Tuning a minibinder against an LpdD-like protein

The starting design is a 75-residue minibinder that lays strands and loops against its target, an LpdD-like chaperone-like domain-containing protein from Eubacteriales. All structures and outcomes here are computed, with no experiment behind them.

Target sequence: MDLEVKVGSAPCAVRLILTTTQGRGLCGFLTGGEAHVGGVAYAVPRPKSSGEGLIADLSTICGPGHKDVYAAQTVAKQLCLATNETVCICAGLHLDHASQAQIKEMMDNCTQAAQQAAEAYKKMGGQ

Starting design: MTYEELLRKVDENDSPNYPFGVPRKRPDGTTIIIMLLSFGDSPILYIVIEQDEDGEDLSEQFLKSHEEALAIYNQ

Computed backbone of the complex, before any changes:
């Protein structure tokens, strides 16, 4: 089953497509601007050794020069902590001549997309 | 840490958890990380993250200049 979330407006819009497995993990593709494969983040939920709360154990793979993998990491961690599931996110975000403000806006849109996807996913599981 | 050293370490960093970033462990057990973010050939936006010893984010700041980011990172 797939979820699709779109946040923001051109040129800073982002899109998250998320494939679900009914509790055995989430896999997604996060894009904005010129879509591509920039990097991958993998997040595994783990109880804190202190016994309270969760942490996400992160691993990333990025292509040479692809700093957009931070967006994959951010979204994977957020979904992992919100759902208590293993999450894998591939990201490709590219905007020619982006200002620093547009980079920040795209990142805010990625965070919002993860929040909306987590909320939509929980509604499916609560039904 | 200087800007020249940051650039060198980012090019050398193969960390799976800090892509294009440099962590520094503090005496109190927290970790501070400086990271570089861009979407193509655009300017770099700097990210400074502080984490507790379990790896949980305590703060996250987006900075426009390396001077501001390094001033926080070097604290």
């Amino acid at each position: 089953m797939d979820l699709e979330v779109k946040v923001g407006s051109a040129p800073c819009a982002v899109r998250l497509i998320l494939t679900t497995t009914q509790g055995r993990g989430l896999c997604g593709f996060l894009t904005g601007g010129e879509a591509h494969v920039g990097g991958v983040a993998y997040a595994v939920p783990r109880p804190k050794s202190s016994g309270e709360g969760l942490i996400a154990d992160l691993s990333t793979i990025c292509g040479p020069g692809h700093k957009d993998v931070y967006a994959a990491q951010t979204v994977a961690k957020q979904l992992c902590l919100a759902t208590n599931e293993t999450v894998c996110i591939c990201a490709g975000l590219h905007l020619d001549h982006a200002s620093q403000a547009q980079i920040k806006e795209m990142m805010d849109n990625c965070t919002q997309a993860a929040q909306q996807a987590a909320e939509a996913y929980k509604k499916m599981g609560g039904q | 840490m200087t800007y020249e050293e940051l650039l060198r370490k980012v090019d050398e960093n193969d960390s799976p958890n800090y892509p294009f970033g440099v962590p520094r462990k503090r005496p109190d057990g927290t970790t501070i990380i400086i990271m570089l973010l861009s979407f193509g050939d655009s300017p770099i936006l700097y990210i400074v993250i502080e984490q507790d010893e379990d790896g949980e984010d305590l703060s996250e700041q987006f900075l426009k200049s390396h001077e501001e980011a390094l001033a926080i990172y070097n604290q």

Binder strand residues M35, L37, I47 and I49 gather around target Y70, while binder L45 rests on the helix bearing target Q100, I103 and K104. From the binder's loops, F39 nestles among target D68, L93, H94, I103, M106 and M107, and F20 lies along target C62 and G65 to K67. Binder E56 and D57 form salt bridges with target K48 and K77, respectively.

1. Do N17H and F62R together improve predicted affinity? Result: No, it drops. Binder N17 hydrogen-bonds to the backbone of target L58, whereas histidine finds no lasting partner. On a binder strand, F62R trades packing against target K104 for a salt bridge with D108. Either mutation could be responsible.

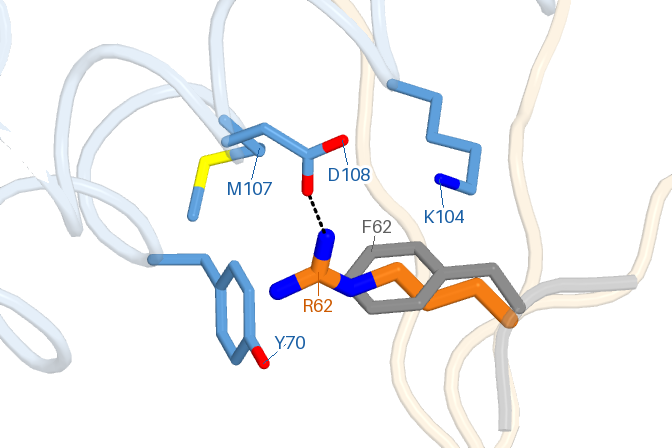
F62R near target Y70, K104, M107 and D108, with the old side chain gray, the new one orange and target residues blue. The close-ups each come from a single predicted structure, whose polar contacts are dashed; only those that persist from model to model count as bonds in the text.

2. What is the expected effect of E60Y on binding? Result: It is expected to diminish binding. This strand position loses its hydrogen bond to target Y70, and binder F39 loses its backbone bond to target L95. The bulky ring may unsettle the surrounding fit.

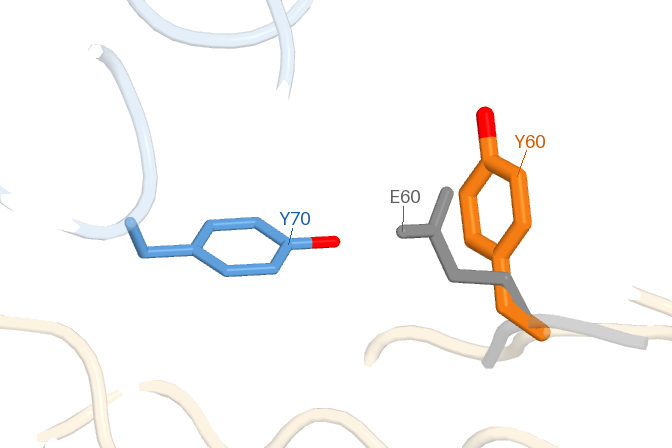
E60Y beside target Y70.

3. Does Q51K make the modelled binder hold on better? Result: No, predicted binding stays about the same. The strand glutamine only grazes target K77. Lysine puts a like charge nearby, apparently at little cost.

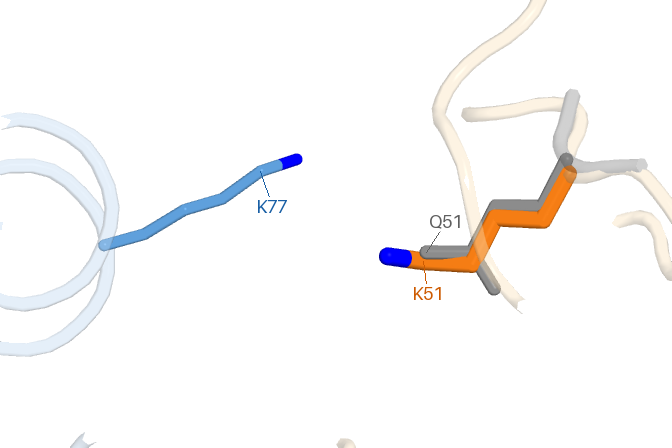
Q51K beside target K77.

4. Are N17Q and S38E expected to increase affinity? Result: No; essentially no change is expected. In the binder's loops, Q17 exchanges target L58 for Q73, and E38 gains a salt bridge with target K67 and a backbone bond with D68. Binder F39 loses its links to target H94 and L95, perhaps cancelling the gains.

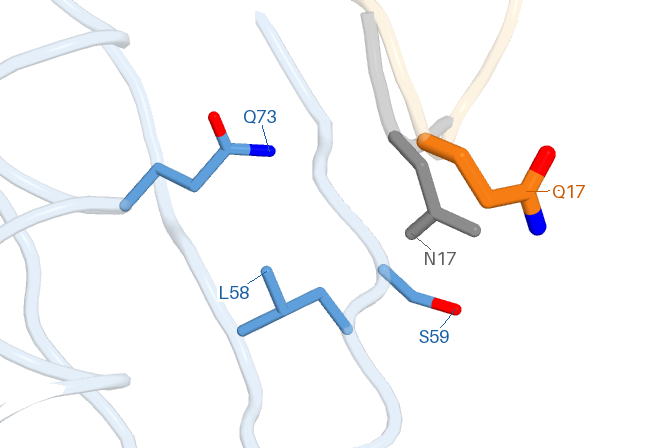
N17Q with target L58, S59 and Q73.

5. If L37N and L45F were the only differences, would predicted binding remain the same? Result: No, it would decrease. Polar N37 gives up leucine's packing against target Y70, I103 and M107, while binder F45 retains only target I103. The binder also shifts. Lost hydrophobic contact is a plausible cause, though neither mutation is tested alone.

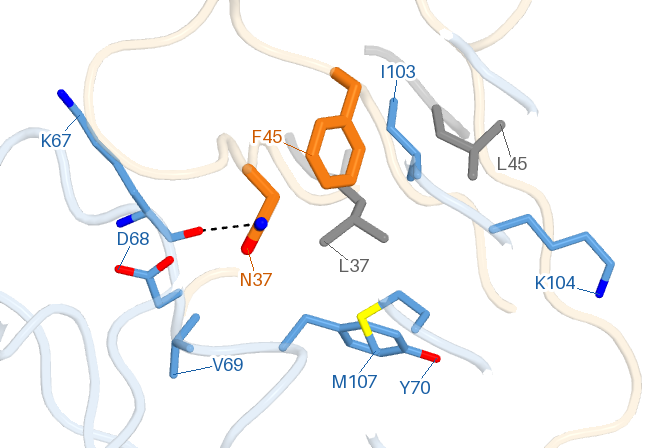
L37N and L45F with target K67 to Y70, I103, K104 and M107.

6. Does I44D weaken or strengthen predicted binding? Result: It strengthens it greatly. This loop position keeps its backbone hydrogen bond to target Q100 and adds a salt bridge with target K67. Pairing with that lysine, which isoleucine cannot do, probably explains the gain. This candidate replaces the start as the best design so far.

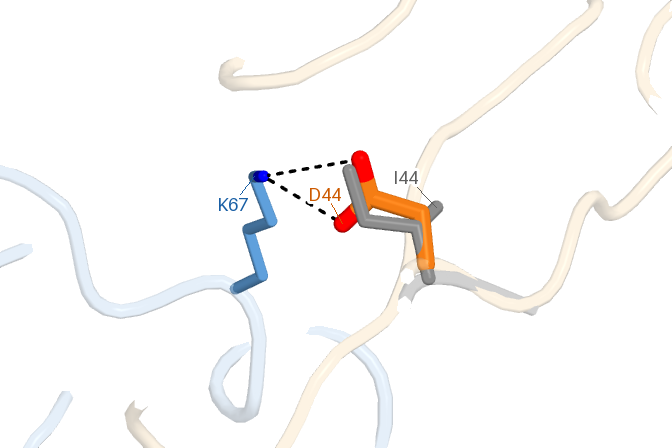
I44D beside target K67.

7. With D44 carried forward, does S38Q improve predicted affinity? Result: No, it drops sharply. The small loop serine only brushes the target, while glutamine leans on target K67 and bonds backbone to backbone with D68. Binder F39 loses target H94. Glutamine may crowd the lysine that binder D44 now uses, without offering a charge as glutamate does.

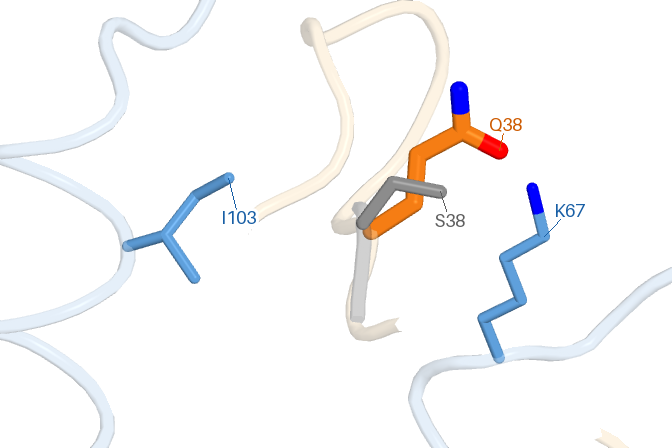
S38Q with target K67 and I103.

8. What effect should E60V have on binding? Result: It is expected to have little or none. Valine gives up the hydrogen bond to target Y70, so that bond looks dispensable. The earlier setback with tyrosine therefore more likely reflects size. E60 stays.

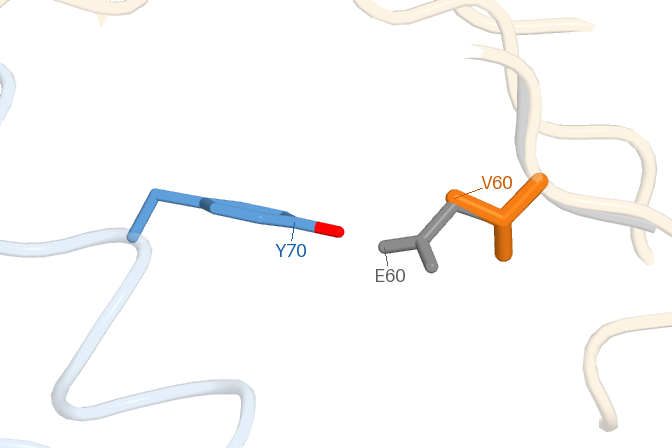
E60V beside target Y70.

9. Does L45R make the binder grip better? Result: No, it is predicted to bind far worse. Leucine fits against target Q100, I103 and K104, but the arginine candidate cannot be placed reliably. A long, positive side chain presumably suits neither hydrophobic I103 nor positive K104.

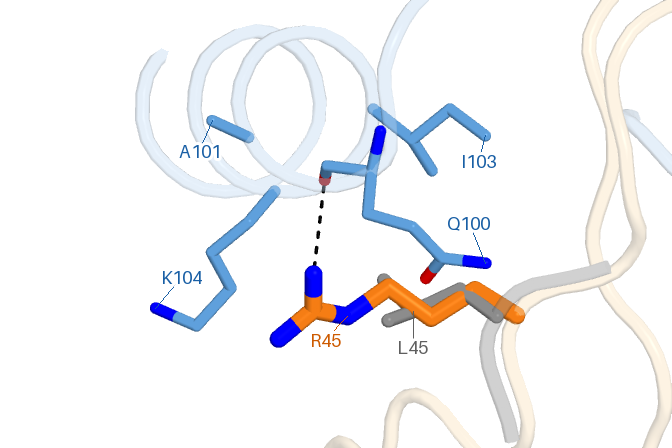
L45R with target Q100, A101, I103 and K104.

10. Are M35E and F39D expected to raise affinity? Result: No; a large decrease is expected. Binder M35 covers target Y70 and binder F39 fills a largely hydrophobic pocket; with acids at both, no dependable binding arrangement emerges. Burying charge is probably costly, though the two effects cannot be separated.

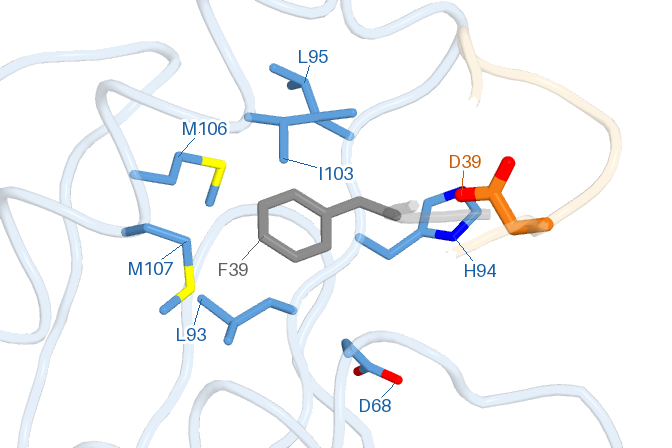
F39D, laid onto the earlier design's pose, among target D68, L93, H94, L95, I103, M106 and M107.

11. With K64F as the only change, would predicted binding hold steady? Result: No, it would fall steeply. The loop lysine lies against target Q100 and hydrogen-bonds to it through the backbone. Phenylalanine also reaches target I103 but loses that bond, and binder F20 and L36 come away from target K67. Those losses may outweigh the added packing.

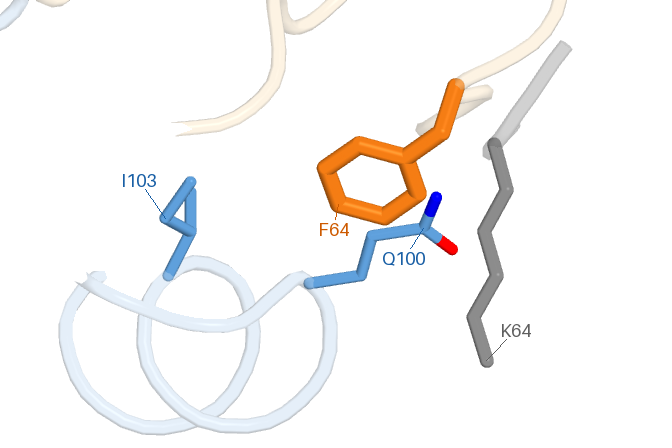
K64F with target Q100 and I103.

12. Does P19N weaken or strengthen modelled binding? Result: It weakens it greatly. Proline rests on target C62, whereas asparagine merely skims target L58 and T60. Neighbouring binder F20 loses target G65 and H66, suggesting that proline's rigidity holds this loop in shape.

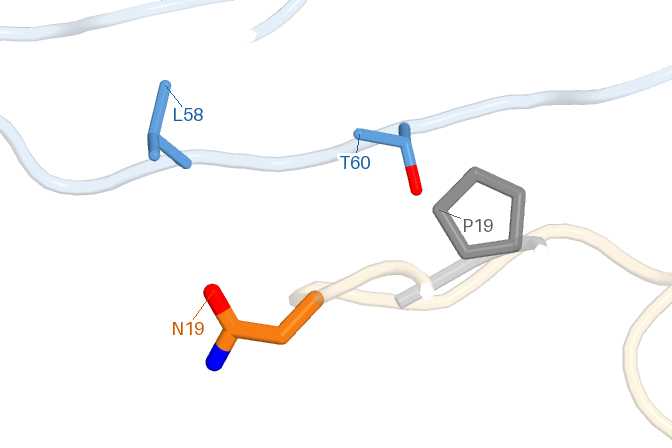
P19N near target L58 and T60, with the old binder laid onto the new pose.

13. Does L36F improve computed affinity? Result: No, it drops a long way. Both side chains reach from the strand to target K67, and contacts elsewhere are both gained and lost. The contacts do not explain this result.

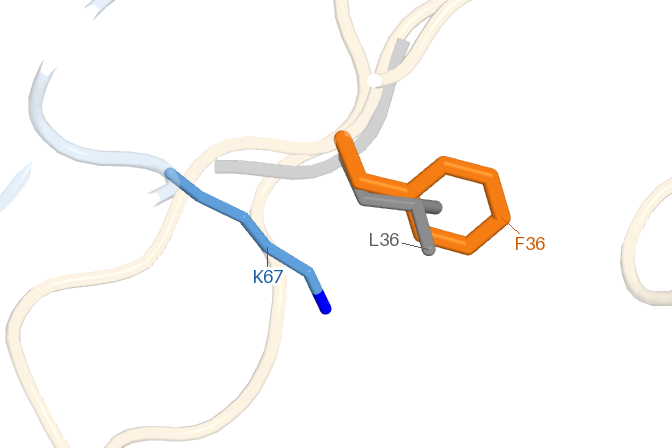
L36F beside target K67.

14. What is M35Y expected to do to binding? Result: It is expected to enhance it. Tyrosine, like methionine, lies against target Y70. No new partner appears, but one aromatic ring may fit another better than a flexible chain does. Y35 joins D44 in the best design so far.

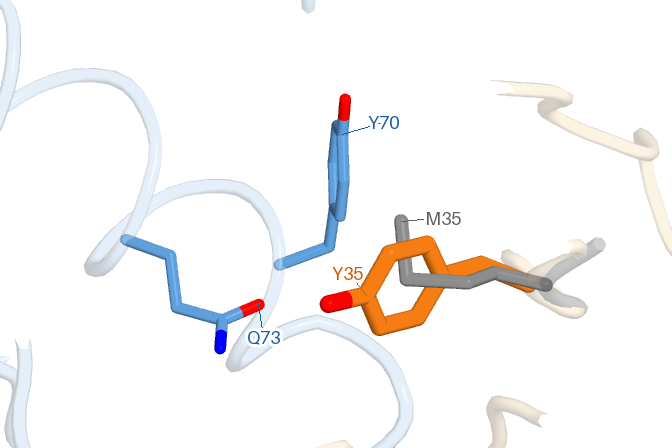
M35Y with target Y70 and Q73.

15. Do D52P and G55S make for a tighter complex? Result: No, predicted binding is far worse. Proline removes binder D52's salt bridge with target K48, and position 55 has no stable contact before or after. Binder D54 also loses target K48 and S49, and binder D57 loses target K77, so one or both mutations may distort this acidic loop.

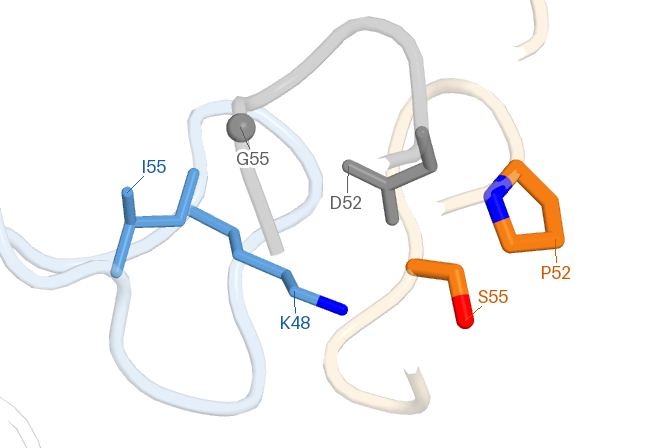
D52P and G55S with target K48 and I55.

16. Is I47W expected to increase affinity? Result: No; a steep decrease is expected. The strand isoleucine sits against target Y70, while the tryptophan candidate finds no convincing placement. Its large ring system probably lacks room.

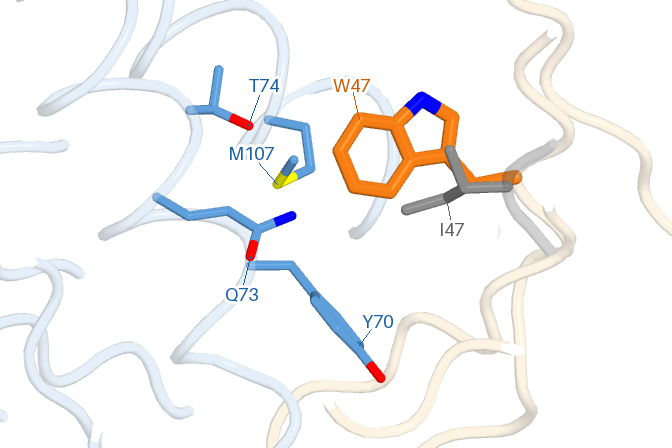
I47W with target Y70, Q73, T74 and M107.

17. If only S42L and E60D changed, would predicted binding remain the same? Result: Yes, roughly. Binder loop position 42 loses contact with target A98, and the shorter D60 misses target Y70. Binder P16 gains hydrogen bonds to target T60, which may compensate. Neither mutation is kept.

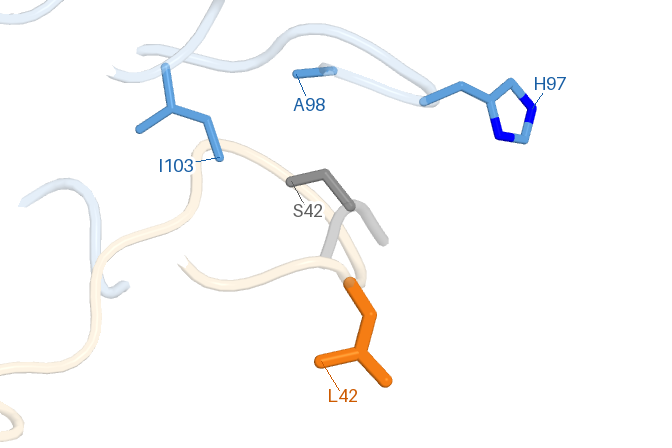
S42L with target H97, A98 and I103.

18. Do D41K and D54E weaken or strengthen predicted binding? Result: They strengthen it. Binder D41 has no lasting partner, but K41 lies against target D96 and makes backbone hydrogen bonds with D96 and H97. In another binder loop, E54 loses aspartate's bond to target S50, keeps S49, and adds packing against I55 and a salt bridge with K48, plausibly through longer reach. Both mutations are kept, and either could supply the gain.

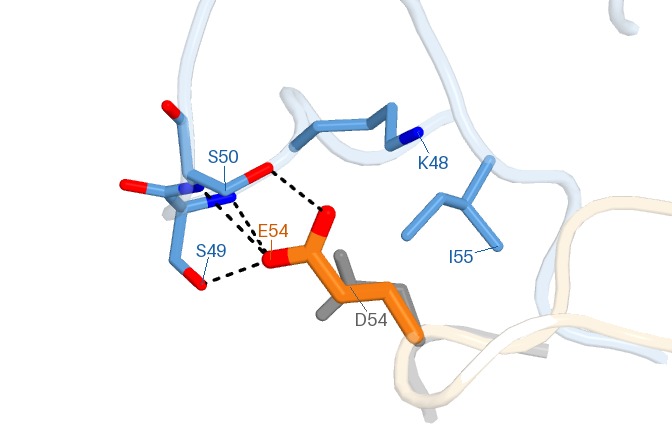
D54E with target K48, S49, S50 and I55.

The best design overall carries M35Y, D41K, I44D and D54E. Its interface is confidently modelled, and it is predicted to bind far better than the start.

Final design: MTYEELLRKVDENDSPNYPFGVPRKRPDGTTIIIYLLSFGKSPDLYIVIEQDEEGEDLSEQFLKSHEEALAIYNQ

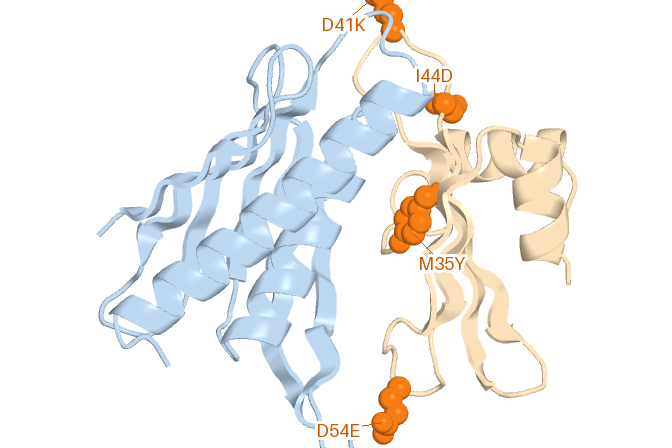
The final complex, with the target pale blue, the binder pale orange and side chains that differ from the start as orange spheres.

The predictions favor a closely fitted hydrophobic centre: binder Y35, I47 and I49 around target Y70, leucines at binder 37 and 45 against the helix bearing target I103, and binder F39 in its pocket. Around it, they favor acids facing target lysines, with binder D44 at target K67 and binder D52, E54 and E56 at target K48. They also favor keeping binder P19, L36, a small S38 and K64, and adding K41 alongside E54.

Binder positions 51 and 60 are more forgiving, although tyrosine at 60 fares worse. The changes to avoid are charged or polar side chains in the hydrophobic centre, large rings at binder 36, 47 or 64, and disruption of the acidic loop.